The target was an RNA 2',3'-cyclic phosphodiesterase from Bacillota: MRLFISIQFPAPMIKALEAFQSRLKASSVEGYFAVWENLHLTLAFIGDYGAPDAVMDVIESVPFEPMTMKLHGMGNFGELYWAGIEQNAGLENYVKRLRRALVEHKIPYDRKRFYPHITVVRKAIFHGRTILPEVEPPQGEMVIEHISLMRSERGKHGMIYTEIGRT

The starting binder was a nanobody of 116 residues: QVQLVESGGGLVQPGGRLRLSCAASGFTFKDYIMQWYRQSPGTERELVAAISMSGRVTDYGDSVKGRFTISRDNAKTTVYLEMNSLKPEDTATYYCSADGEYDKYWGRGTQVTVSS

At the site, the binder's CDR2 lay against target Glu30, Gly31, Ile125 and Arg129, while CDR3 faced target Arg122, Lys123, Arg154 and Met159. Target Tyr32 met all three CDRs. Numbering is sequential along each chain, not by an antibody scheme. All structures and binding effects here were computed, not measured, and may be mistaken.

Each step edited the parent sequence, meaning the best design so far. The first was Ser54→Tyr + Tyr102→Ala. Ser54 in CDR2 had hydrogen-bonded to target Glu30, and Tyr102 in CDR3 had contacted target Arg122, Arg154 and Met159. The complex was predicted to be far weaker than with the parent sequence. No reliable binding geometry emerged, and either edit could have been responsible.

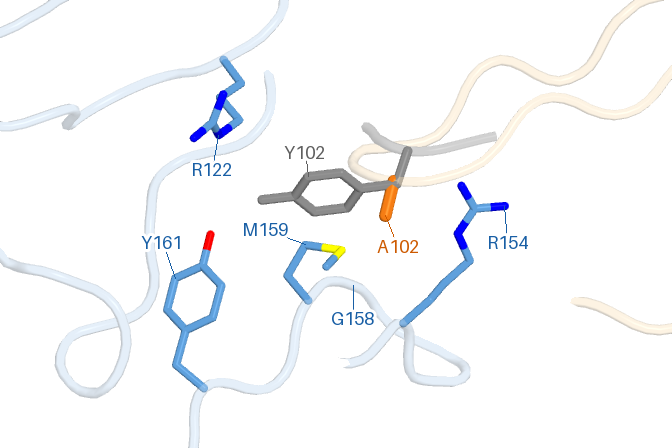
Tyr102→Ala is shown near target Arg122, Arg154 and Met159, with the old side chain gray, the new one orange and target residues blue. Here and below, any dashes link polar atoms that lie close in one sampled model; only those that persist from model to model count as bonds in the text.

Ser54→Gly removed the side chain that had hydrogen-bonded to target Glu30. With this edit applied, predicted binding was greatly reduced. The binder could not be placed with confidence. Glycine offers no hydroxyl to a carboxylate, and it may also have loosened the loop.

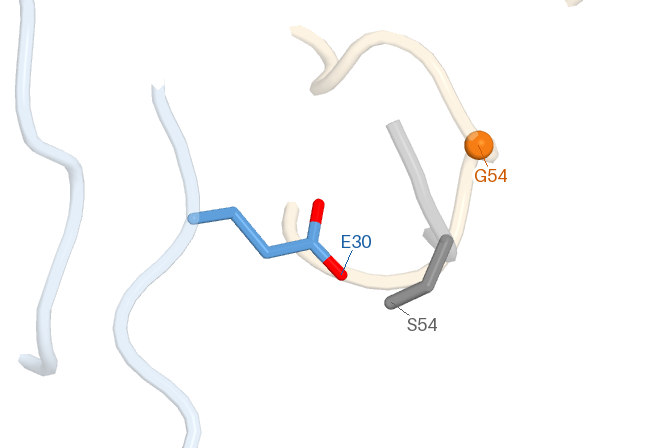
Ser54→Gly is shown beside target Glu30.

Ser54→Lys exchanged the same hydroxyl, next to target Glu30, for a long, positive side chain. The variant lost much of its predicted affinity and had no dependable pose. An opposite charge near the glutamate was apparently not enough to replace serine's short hydrogen bond.

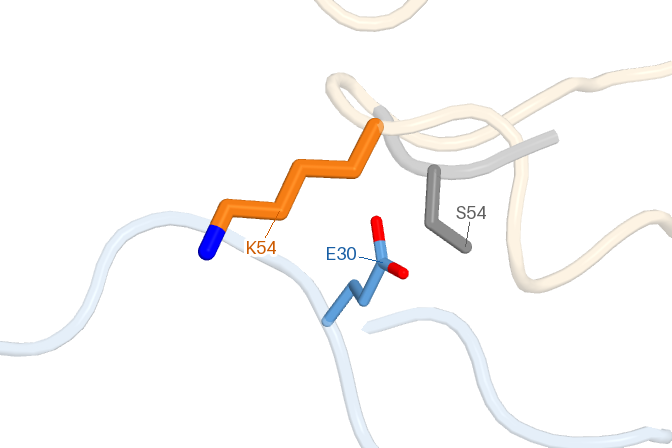
Ser54→Lys is shown beside target Glu30.

Asp99→Tyr + Glu101→Arg changed two CDR3 acids. Both had touched target Tyr32, and they had formed salt bridges with target Lys123 and Arg122, respectively. The modelled complex was far less tight than that of the parent sequence, and its arrangement was uncertain. Removing both acids and adding a positive charge probably suited this basic patch poorly.

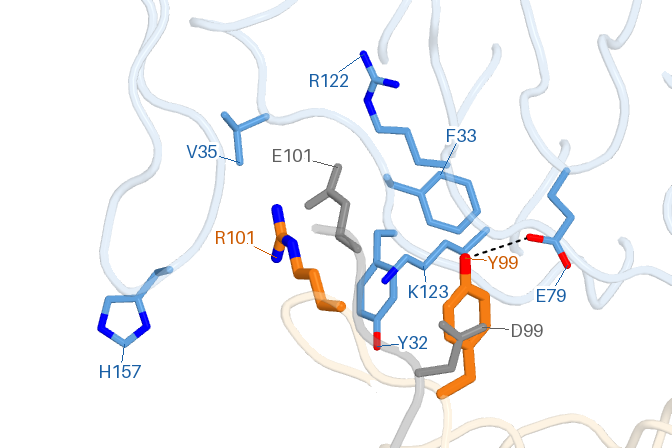
Asp99→Tyr + Glu101→Arg is shown with target Tyr32, Arg122 and Lys123.

Gly100→Asn added a side chain where CDR3 had made a backbone hydrogen bond with target Lys123. With it applied, binding was expected to fall sharply. No trustworthy contacts could be read, but the loop may have needed glycine's small size or unusual backbone angles.

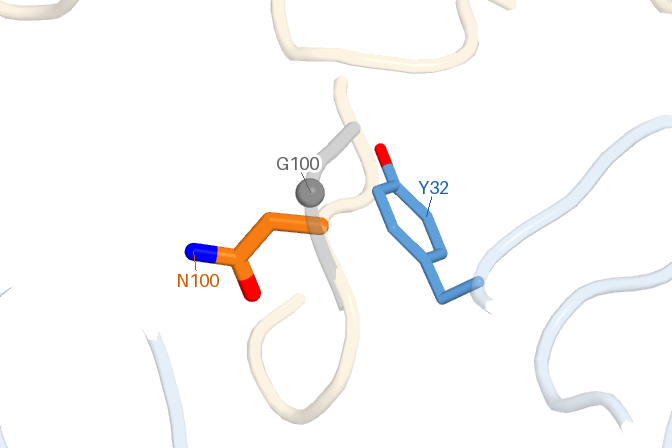
Gly100→Asn is shown near target Tyr32.

Ser52→Thr added a methyl group to a CDR2 residue that had rested against target Glu30 and hydrogen-bonded to it. The variant suffered a large loss of predicted affinity. Yet Thr52 kept those contacts and reached target Ile125, while binder Asp59 gained contact with target Gly128. The contacts did not explain the loss.

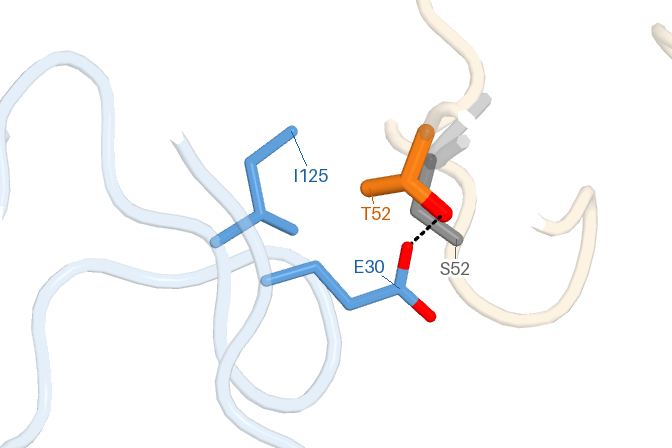
Ser52→Thr is shown with target Glu30 and Ile125.

Gln35→Tyr + Met53→Ser + Glu101→Trp spanned the three CDRs. Gln35 had grazed target Arg129, Met53 had lain along target Glu30, Gly31 and Tyr32, and Glu101 had paired with target Arg122. The complex was computed to be much weaker than with the parent sequence, with no clear binding mode. Lost methionine packing and lost charge were both plausible causes.

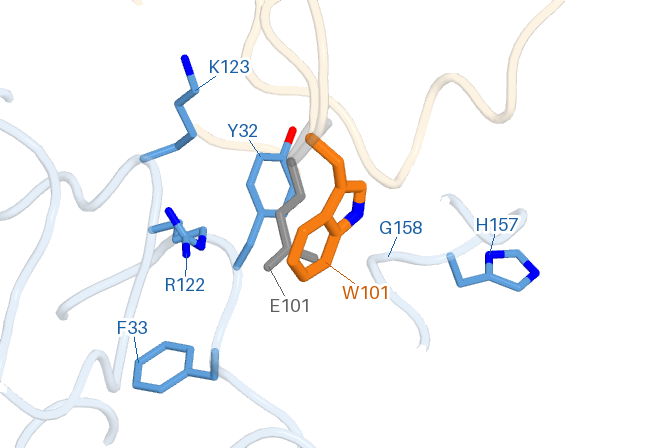
Glu101→Trp is shown with target Tyr32, Phe33, Arg122 and Lys123.

Asp31→His altered a CDR1 residue that had only brushed target Tyr32. With this edit applied, predicted binding was reduced. Histidine made the same marginal contact, so the interface offered no evident reason.

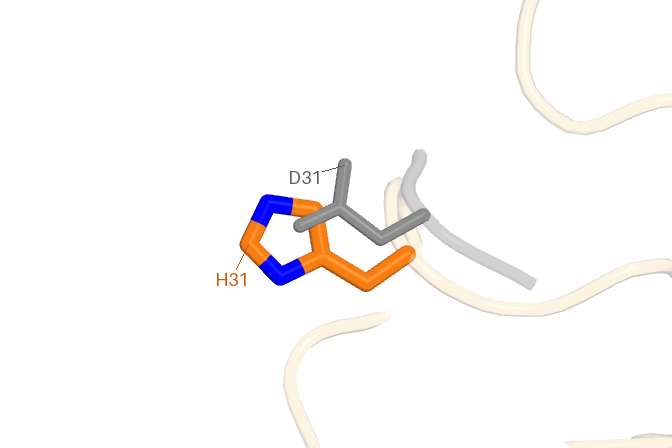
Asp31→His is shown, with no target residue close enough to be drawn.

Glu101→Trp, now alone, replaced the acid that had leaned on target Tyr32 and bridged to target Arg122. The variant was predicted to lose a great deal of affinity, and its placement was unresolved. This edit thus sufficed for a large loss, perhaps because a bulky, neutral ring fitted poorly where a carboxylate had met arginine.

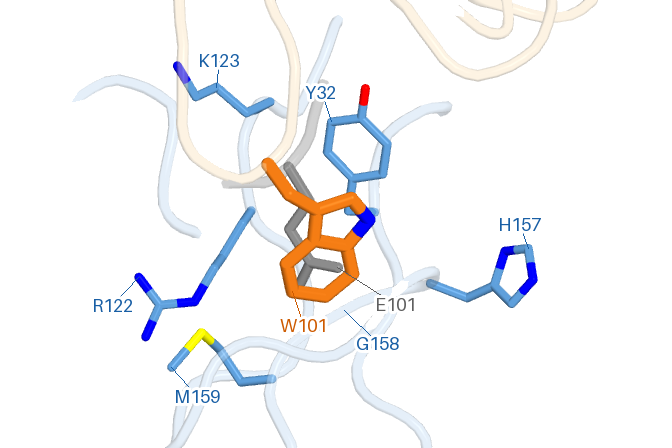
Glu101→Trp is shown with target Tyr32, Arg122, Lys123 and Met159.

Glu101→Asp shortened that same side chain, beside target Tyr32 and Arg122, by one methylene. The modelled complex was tighter than that of the parent sequence. Asp101 retained the Tyr32 contact and the salt bridge, although it no longer packed against Arg122. The shorter acid may have given up less freedom on binding. This variant became the parent sequence.

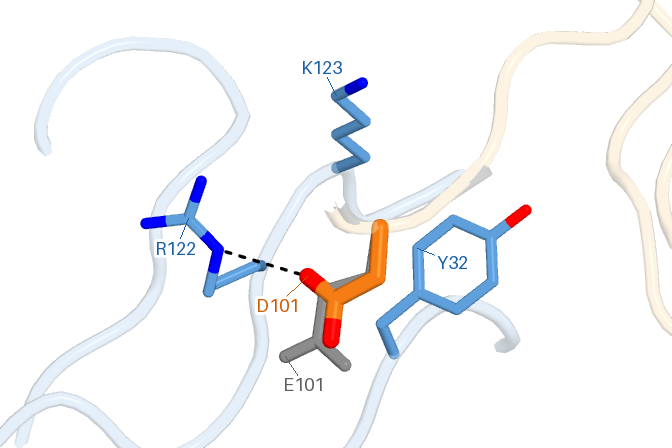
Glu101→Asp is shown with target Tyr32, Arg122 and Lys123.

The next step was Gly100→Thr + Tyr102→Phe. Gly100 had made a backbone hydrogen bond with target Lys123, while Tyr102 had made one with target Arg154 and lain against target Arg122 and Met159. With both edits applied, expected binding dropped steeply, and no convincing pose was found. Crowding at position 100 would agree with the asparagine result, but the missing tyrosine hydroxyl could also have mattered.

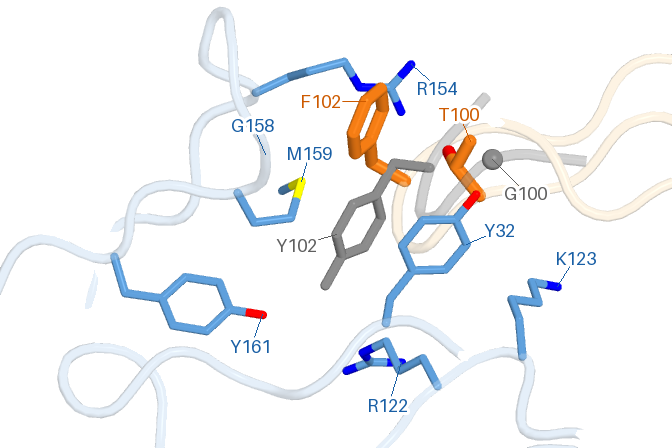
Gly100→Thr + Tyr102→Phe is shown with target Arg122, Lys123, Arg154 and Met159.

Ser54→Arg replaced the serine hydrogen-bonded to target Glu30. The variant lost predicted affinity. Arg54 kept the backbone hydrogen bond and lay against Glu30, but formed no salt bridge. That packing seemingly did not repay the loss of the hydroxyl's bond.

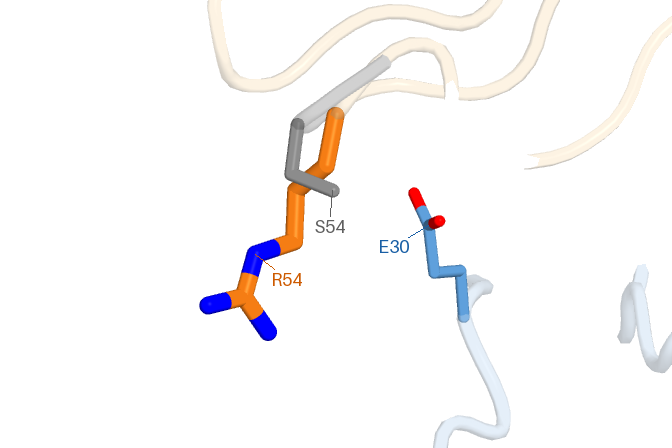
Ser54→Arg is shown beside target Glu30.

Arg56→Trp + Asp101→Thr changed a CDR2 residue that had scarcely reached target Glu30, along with the acid contacting target Tyr32 and Arg122. The complex was predicted to hold far less tightly than with the parent sequence, and its geometry was unreliable. Losing the acid was a likely cause, although the tryptophan's effect was not isolated.

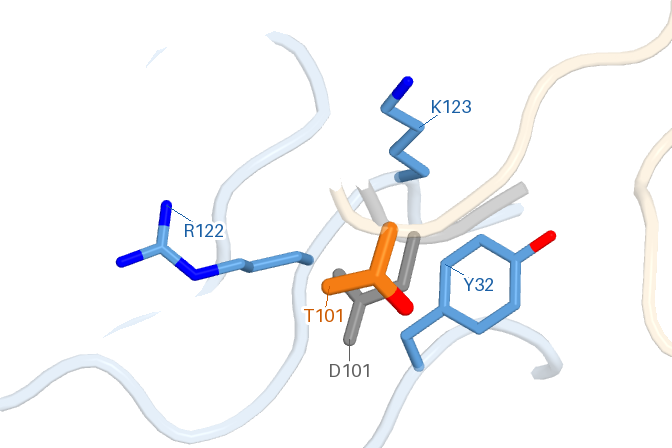
Asp101→Thr is shown with target Tyr32, Arg122 and Lys123.

Arg56→Leu + Val57→Gly + Thr58→Ser rewrote a stretch of CDR2. Arg56 had skimmed target Glu30, Val57 had sat against target Ile125, and Thr58 had made no lasting contact. With these edits applied, predicted binding was enhanced. Leu56 and Gly57 touched the target only lightly and Ser58 had no steady partner, so direct contacts did not account for the gain. Smaller side chains may have let the loop settle differently. All three edits entered the parent sequence.

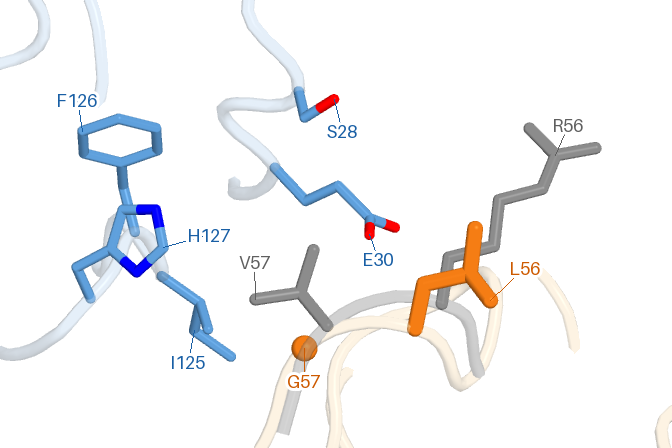
Arg56→Leu + Val57→Gly is shown with target Ser28, Glu30 and Ile125.

Ser52→Met + Asp101→Phe made two polar positions hydrophobic. In this parent sequence, Ser52 had hydrogen-bonded to target Glu30 and touched target Ile125, while Asp101 had rested on target Tyr32 without a steady salt bridge. The variant's computed affinity fell greatly, and it could not be positioned reliably. Either larger side chain might have disrupted a close fit.

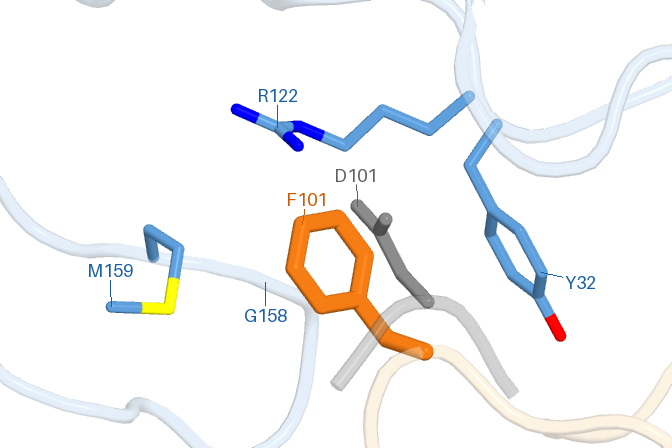
Asp101→Phe is shown with target Tyr32, Arg122, Gly158 and Met159.

Ser54→Arg + Asp59→Trp replaced the serine bonded to target Glu30 and a CDR2 acid that by then hardly met target Arg129. The complex was predicted to be tighter than with the parent sequence, and both edits were kept. Arg54 now formed a salt bridge with Glu30, and Trp59 lay against target Gly128 and Arg129. Binder Leu56 gained contact with target Ser28 and a backbone hydrogen bond to Glu30, while binder Met53 traded its own such bond for packing. Since Ser54→Arg alone had fared worse earlier, the tryptophan or the rewritten CDR2 stretch may have helped arginine find its partner, but neither edit could be credited separately.

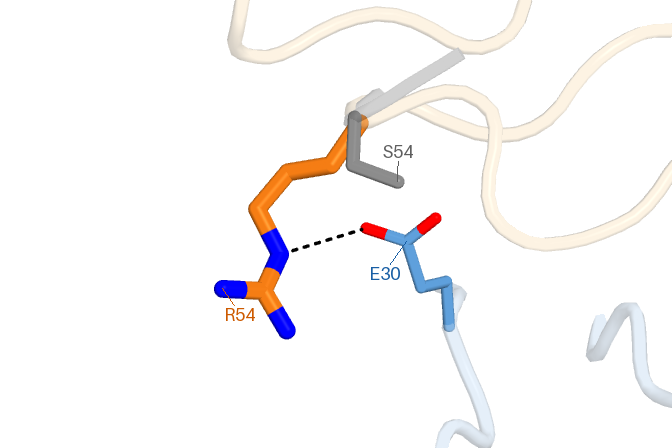
Ser54→Arg is shown beside target Glu30.

Asp99→Phe replaced the acid that had formed a salt bridge with target Lys123 and a backbone hydrogen bond with target Tyr32. With this edit applied, modelled binding was severely reduced, leaving no credible pose. As with tyrosine at this position, an aromatic ring probably could not stand in for the charge pair.

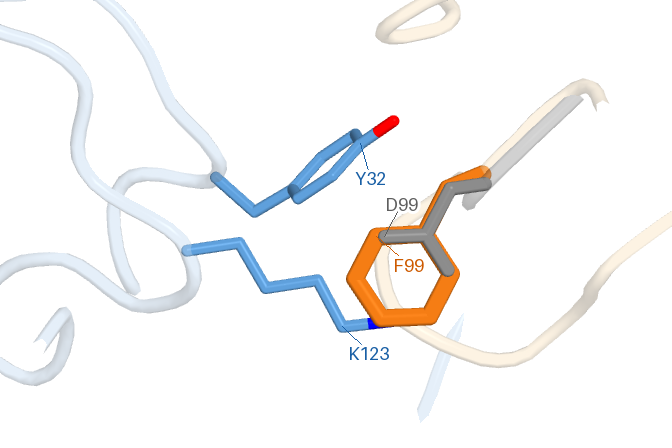
Asp99→Phe is shown laid onto the parent sequence's pose, with target Tyr32 and Lys123.

The best design carried Ser54→Arg + Arg56→Leu + Val57→Gly + Thr58→Ser + Asp59→Trp + Glu101→Asp. It had a confidently modelled interface and was predicted to bind far better than the starting nanobody.

Its sequence was: QVQLVESGGGLVQPGGRLRLSCAASGFTFKDYIMQWYRQSPGTERELVAAISMRGLGSWYGDSVKGRFTISRDNAKTTVYLEMNSLKPEDTATYYCSADGDYDKYWGRGTQVTVSS

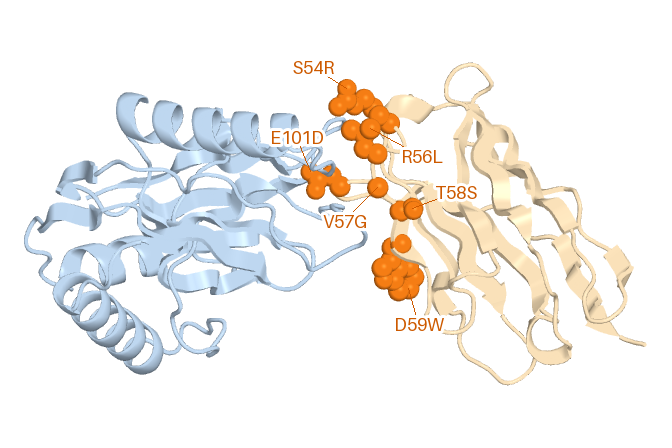
The final complex is shown with the target pale blue, the binder pale orange and the side chains that differ from the start as orange spheres.

The predictions favored a binder that met the target's basic patch with short acids in CDR3: Asp99 for target Lys123 and Asp101 for target Arg122. Between them they favored Gly100, and beside them Tyr102, which reached target Arg122, Arg154, Gly158 and Met159. Binder Ile33 and Met53 supplied hydrophobic packing around target Tyr32. However, Ile33 was never edited, and Met53 and Tyr102 never alone, so their roles rested mainly on modelled contacts.

In CDR2, the predictions favored surrounding target Glu30, with the small hydroxyl side chain of Ser52 and a hydrogen-bond donor at position 54. Serine served there, while arginine was favored only in the company of Leu56, Gly57, Ser58 and Trp59. In that setting, Ser58 made a backbone-to-backbone hydrogen bond with target Gly128, and the broad ring of Trp59 covered target Gly128 and Arg129.

The predictions disfavored variants that removed the acid at binder position 99 or 101, added a side chain at 100, enlarged Ser52, put histidine at 31, or put glycine or lysine at 54. A nearby opposite charge did not guarantee a salt bridge, and additional contacts did not guarantee better predicted binding.